# A nanobody on the loop and helices of a LuxR-type domain

The surface covered by this nanobody consisted of a short loop, carrying a phenylalanine, an isoleucine and a serine, and parts of the helices around it. It belonged to an HTH luxR-type domain-containing protein from Bacillales. All structures and binding effects described here were computed, and none was tested by experiment.

Target sequence: MYLKENDFTHKPLLTKREREVFELLVQDKTTKEIAQELFISEKTVRNHISNAMQKLGVKGRSQAVVELLRMGELKL

Starting nanobody: EVQLVESGGGVVQPGGSLRLSCAASGFTFSDFPMSWVRQAPGKGPEWVSAINDDSAIIYYADSVKGRFTISRDNSKNTLYLQMNSLRPEDTALYYCAKDVDRKDLDIKPISSQGTLVTVSS

Numbering runs sequentially along each chain and follows no antibody scheme. At the start, the binder's Pro33, Ala50, Asn52, Ile57 and Tyr59 gathered around target Phe39. Binder Asp53 hydrogen-bonded to target Ser41 and Thr44, while binder Asp31 rested against target His48. Target Arg17 lay against binder Phe32 and formed a salt bridge with binder Asp99. Each variant was made from the running best and compared with it.

## The target loop from Phe39 to Ser41

The first trial put threonine in place of binder Pro33 and tyrosine in place of Asn52, and it scored far below the starting design. Both original residues had touched target Phe39, but the variant could not be placed reliably on the target. Either losing the rigid proline or adding a bulky ring could have spoiled the fit.

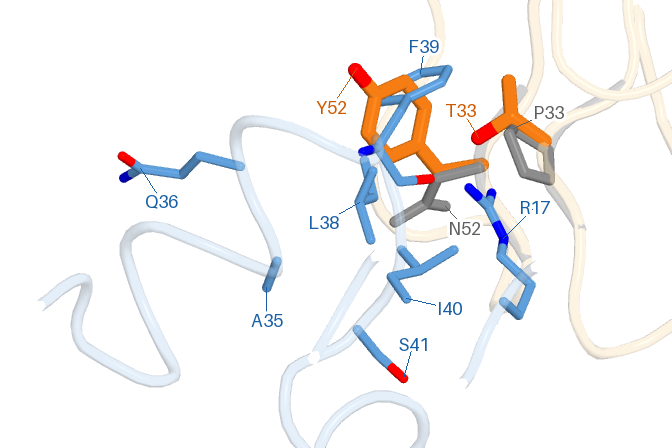
Threonine for binder Pro33 and tyrosine for Asn52, overlaid on the earlier pose, with old side chains gray, new ones orange and target residues, including Phe39, Ile40 and Ser41, blue. These views use one predicted model apiece and draw its polar contacts as dashes; some don't hold up in repeat predictions, and the text doesn't count them.

Isoleucine in place of binder Asn52, on its own, was predicted to weaken binding greatly. No dependable binding pose emerged. Although a hydrophobic side chain often suits a phenylalanine neighbor, isoleucine branches close to the backbone and may have been the wrong shape for the space beside target Phe39.

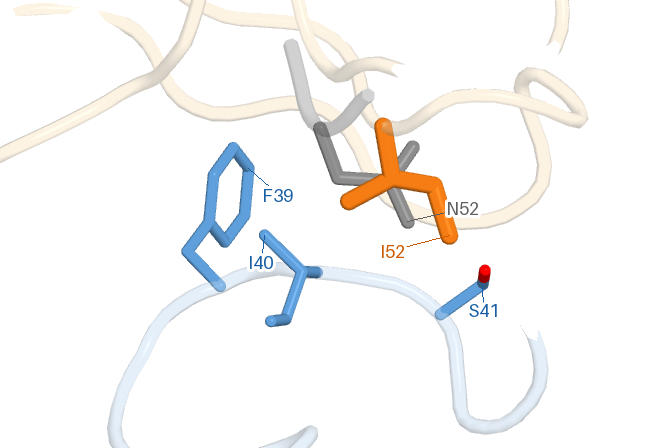
Isoleucine for binder Asn52, with target Phe39, Ile40 and Ser41.

With glutamate in place of binder Asn52, the design again scored far below the start, and its position on the target was uncertain. A longer, charged side chain would probably have been costly to bury against target Phe39. Taken with the isoleucine result, this suggested a preference for asparagine's compact, neutral amide.

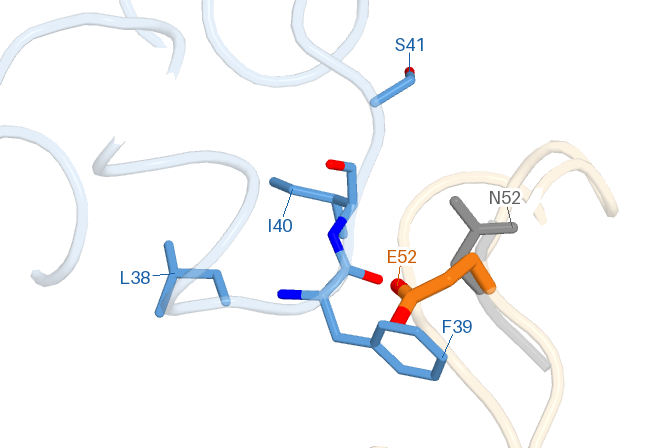
Glutamate for binder Asn52, overlaid on the earlier pose beside target Leu38 through Ser41.

Leucine in place of binder Asp53 was predicted to weaken binding. The aspartate had lain against target Ile40 and Ser41, hydrogen-bonding to Ser41, including its backbone, and to Thr44. The variant gave no trustworthy pose, but a leucine side chain cannot form such bonds, which likely explained the loss.

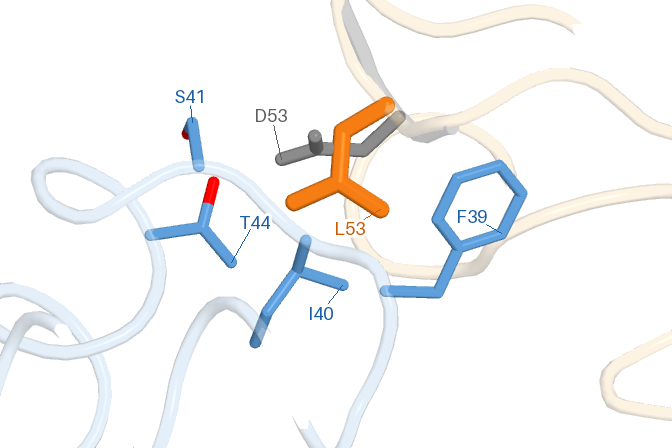
Leucine for binder Asp53, overlaid on the earlier pose with target Phe39, Ile40, Ser41 and Thr44.

Valine in place of binder Ile51 left predicted binding about the same. Both side chains only grazed target Phe39, so trimming one carbon probably mattered little. A salt bridge appeared elsewhere, between binder Lys103 and target Glu37, without evident benefit. The starting design remained the running best.

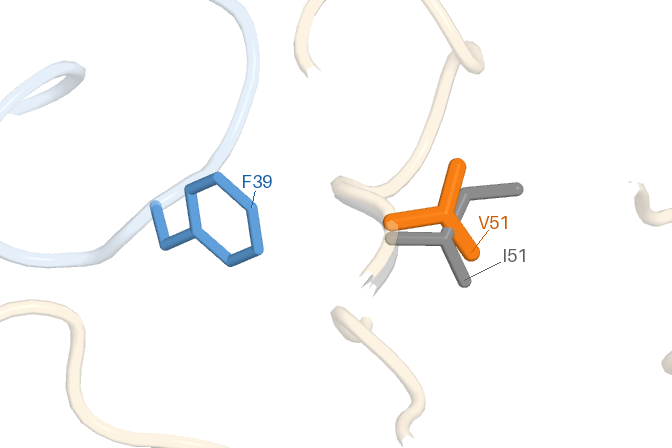
Valine for binder Ile51, with target Phe39.

## The helix around His48 and the neighboring loop

Methionine in place of binder Asp31 scored above the start and became the running best. Where aspartate had met only target His48, methionine stretched along Thr44, Asn47 and His48. Even polar residues offer carbon surfaces, and a longer, uncharged side chain plausibly covered them better. Elsewhere, binder Pro33 gained contact with target Ile40, while binder Asp101 came near the similarly charged target Glu20.

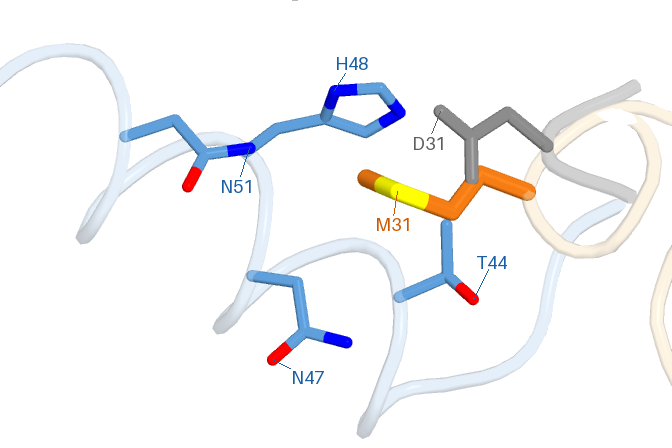
Methionine for binder Asp31, with target Thr44, Asn47, His48 and Asn51.

A trial combining threonine in place of binder Met31 with tyrosine in place of Ala50 scored far below the running best. The modeled complex was too uncertain to read. Threonine may have been too short to cover the helix, or tyrosine too large for alanine's place against target Phe39, and the trial could not separate these possibilities.

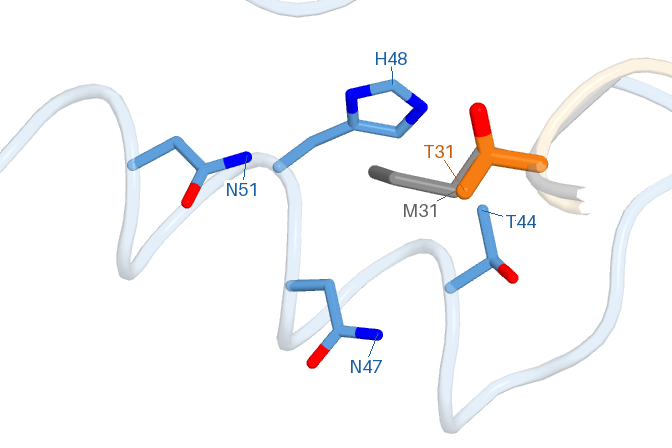
Threonine for binder Met31, overlaid on the earlier pose with target Thr44, Asn47, His48 and Asn51.

Tryptophan in place of binder Pro33 was predicted to weaken binding sharply. Proline had nestled against target Phe39 and Ile40, whereas the variant had no reliable placement. The large indole ring probably needed more room than this spot offered, and proline's restraint on the backbone was gone too.

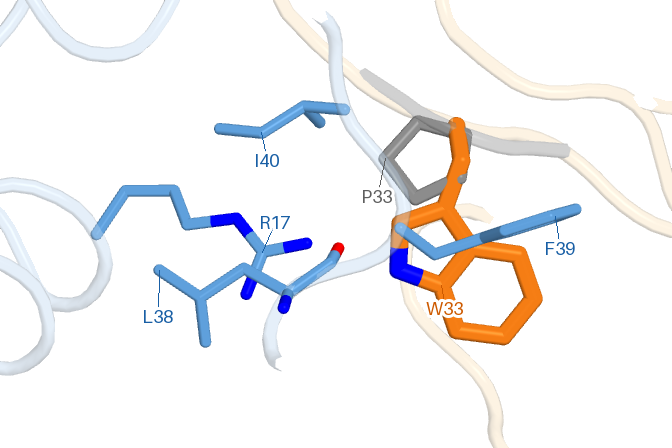
Tryptophan for binder Pro33, with target Arg17, Leu38, Phe39 and Ile40.

Histidine in place of binder Ser30, together with leucine in place of Tyr59, scored about level with the running best and was not kept. Histidine, like serine, merely brushed target Thr44. Leucine preserved tyrosine's contact with target Phe39, suggesting that an aromatic ring was not essential at binder position 59.

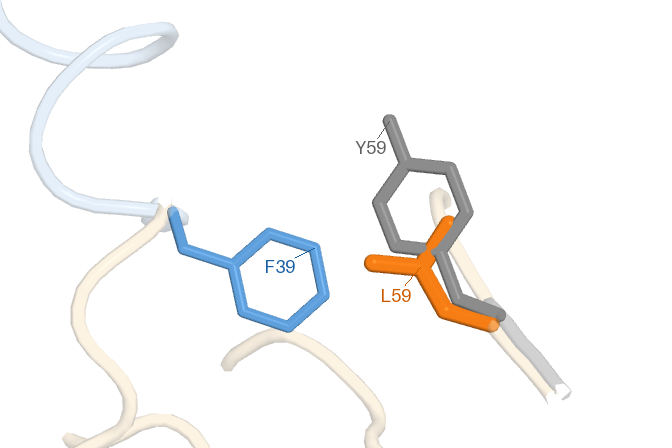
Leucine for binder Tyr59, with target Phe39.

Putting tryptophan in place of binder Met31 was predicted to strengthen binding, and the change was carried forward. Tryptophan kept the contacts with target Thr44, Asn47 and His48 and also reached Asn51, a turn farther along the helix. These residues shared a helical face, which the broad, rigid ring seemed to cover better than methionine's slender chain.

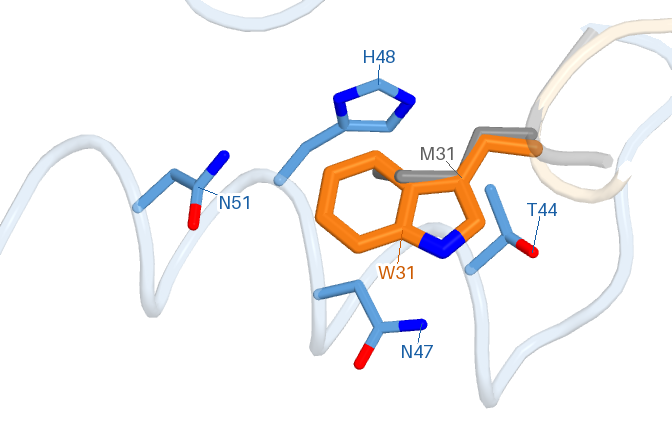
Tryptophan for binder Met31, with target Thr44, Asn47, His48 and Asn51.

Glutamine in place of binder Trp31 scored far below the new running best. It retained contact with target Thr44 but lost Asn47, His48 and Asn51. Since glutamine is about as long as methionine, reach alone seemed insufficient here, and nonpolar surface probably mattered as well.

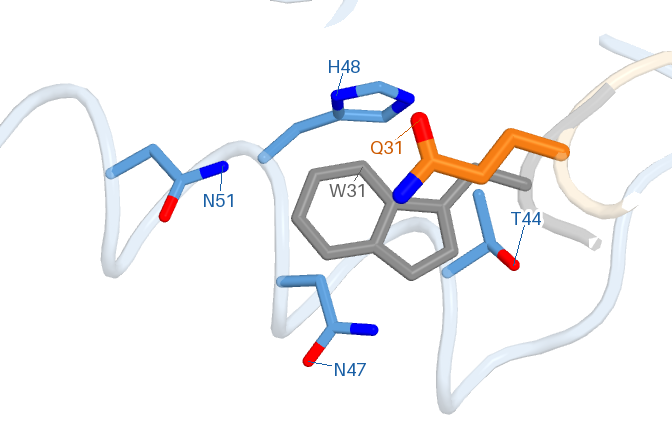
Glutamine for binder Trp31, with target Thr44, Asn47, His48 and Asn51.

## The flanks of the target loop

Histidine in place of binder Asp54 was predicted to weaken binding greatly. Aspartate had made only glancing contact with target Ser41, and histidine just skimmed Ser41 and Thr44. These contacts did not explain so large a loss.

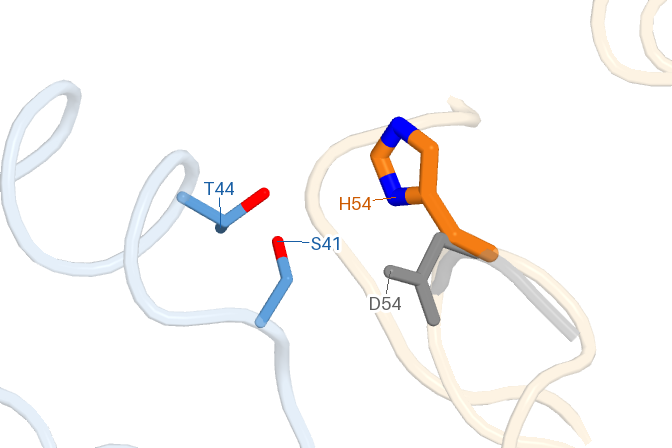
Histidine for binder Asp54, with target Ser41 and Thr44.

The next trial paired arginine in place of binder Ile57 with tyrosine in place of Asp101. It scored above the running best, and both changes were kept. Arginine maintained isoleucine's contact with target Phe39, leaned on Gln36 and hydrogen-bonded to the backbone of Ala35 and Gln36. Carbonyl oxygens near the end of a helix are natural partners for arginine's positively charged tip.

Binder Asp101 had lacked a consistent partner in the preceding design, whereas tyrosine settled against target Leu38 and Phe39, a hydrophobic surface suited to its ring. Binder Phe32 also gained contact with target His48. Either change, or both, could have produced the improvement.

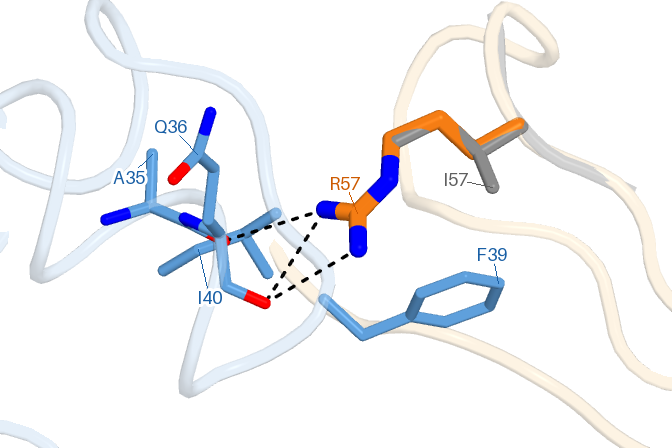
Arginine for binder Ile57, with target Ala35, Gln36, Phe39 and Ile40.

## Between target Arg17 and Phe39

With tyrosine in place of binder Asp99, the design scored below the running best. The salt bridge to target Arg17 gave way to contact with target Phe39. Meanwhile, binder Tyr101 lost its own contact with that ring, and binder Phe32 parted from target His48. The tyrosines may have competed for the same surface, and a new hydrogen bond from binder Arg57 to the backbone of target Ile40 apparently did not compensate.

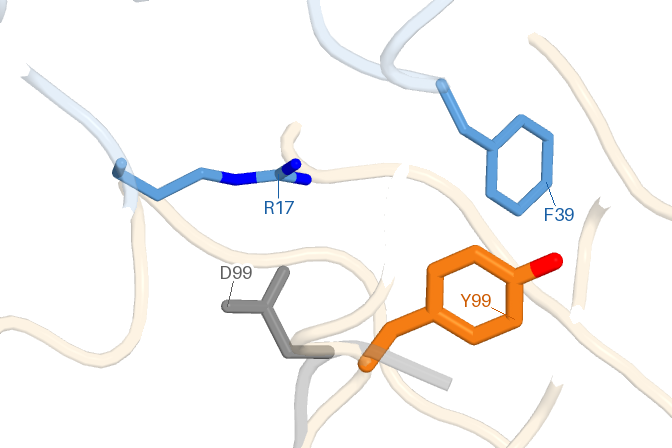
Tyrosine for binder Asp99, with target Arg17 and Phe39.

Glycine in place of binder Pro33 was predicted to weaken binding by a wide margin. Lacking a side chain, it scarcely reached target Phe39 and Ile40, where proline had fitted closely. Binder Phe32 lost target His48, and binder Arg57 no longer rested against target Gln36, though it gained a hydrogen bond to the target's Ile40 backbone. With both glycine and tryptophan disfavored, this position seemed to need proline's size, its rigidity or both.

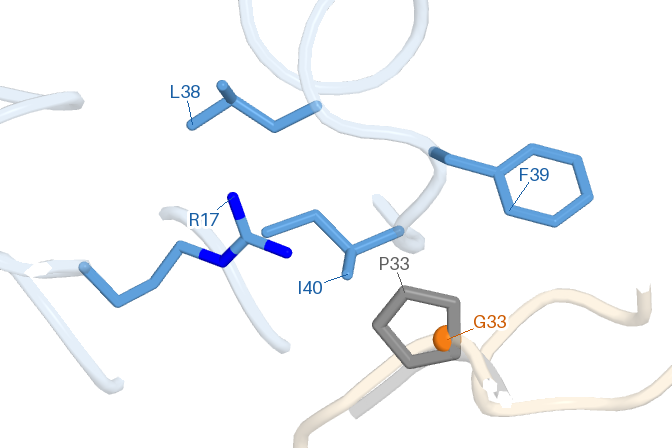
Glycine for binder Pro33, with target Arg17, Leu38, Phe39 and Ile40.

Leucine in place of binder Asn52, combined with glutamine in place of Asp99, scored far below the running best. No credible pose remained to inspect. Leucine may have disturbed the fit against target Phe39, and neutral glutamine could not reproduce the salt bridge to target Arg17, but their separate effects were unknown.

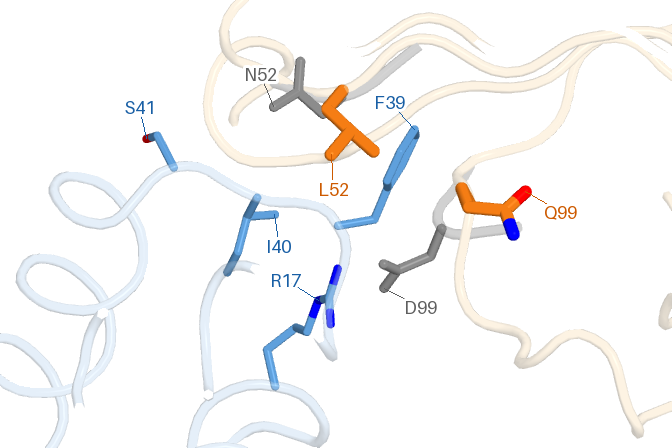
Leucine for binder Asn52 and glutamine for Asp99, overlaid on the earlier pose with target Arg17, Phe39, Ile40 and Ser41.

## The whole interface

The best design overall carried tryptophan in place of Asp31, arginine in place of Ile57 and tyrosine in place of Asp101. It scored far above the start, and its interface was predicted with confidence.

Final nanobody: EVQLVESGGGVVQPGGSLRLSCAASGFTFSWFPMSWVRQAPGKGPEWVSAINDDSARIYYADSVKGRFTISRDNSKNTLYLQMNSLRPEDTALYYCAKDVYRKDLDIKPISSQGTLVTVSS

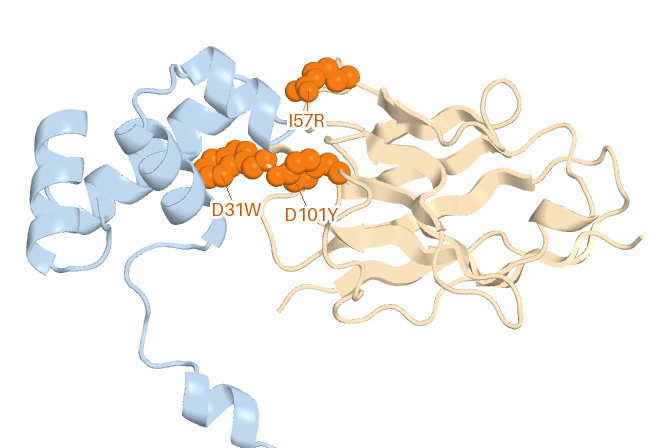
The final complex, with the target pale blue, the binder pale orange and the changed binder side chains, Trp31, Arg57 and Tyr101, as orange spheres.

The predictions favored a close fit around target Phe39, built from compact binder residues: proline at 33, asparagine at 52 and, on less direct evidence, alanine at 50. They also favored aspartate at binder position 53, for hydrogen bonds to target Ser41 and Thr44, and at binder position 99, for the salt bridge to target Arg17, beside binder Phe32.

Larger side chains were favored around that center. Binder position 31 did best with a broad, largely nonpolar ring along the target helix from Thr44 to Asn51. Binder Arg57 and Tyr101, assessed only as a pair, supplied hydrogen bonds to the target backbone and an aromatic surface against target Leu38 and Phe39.

The binder changes to avoid, by these predictions, were replacing Pro33 or Asn52, trading the polar bonds of Asp53 or Asp99 for hydrophobic bulk, and putting aspartate or glutamine at 31. Histidine at 54 was also disfavored, a reminder that a residue with little target contact can still matter.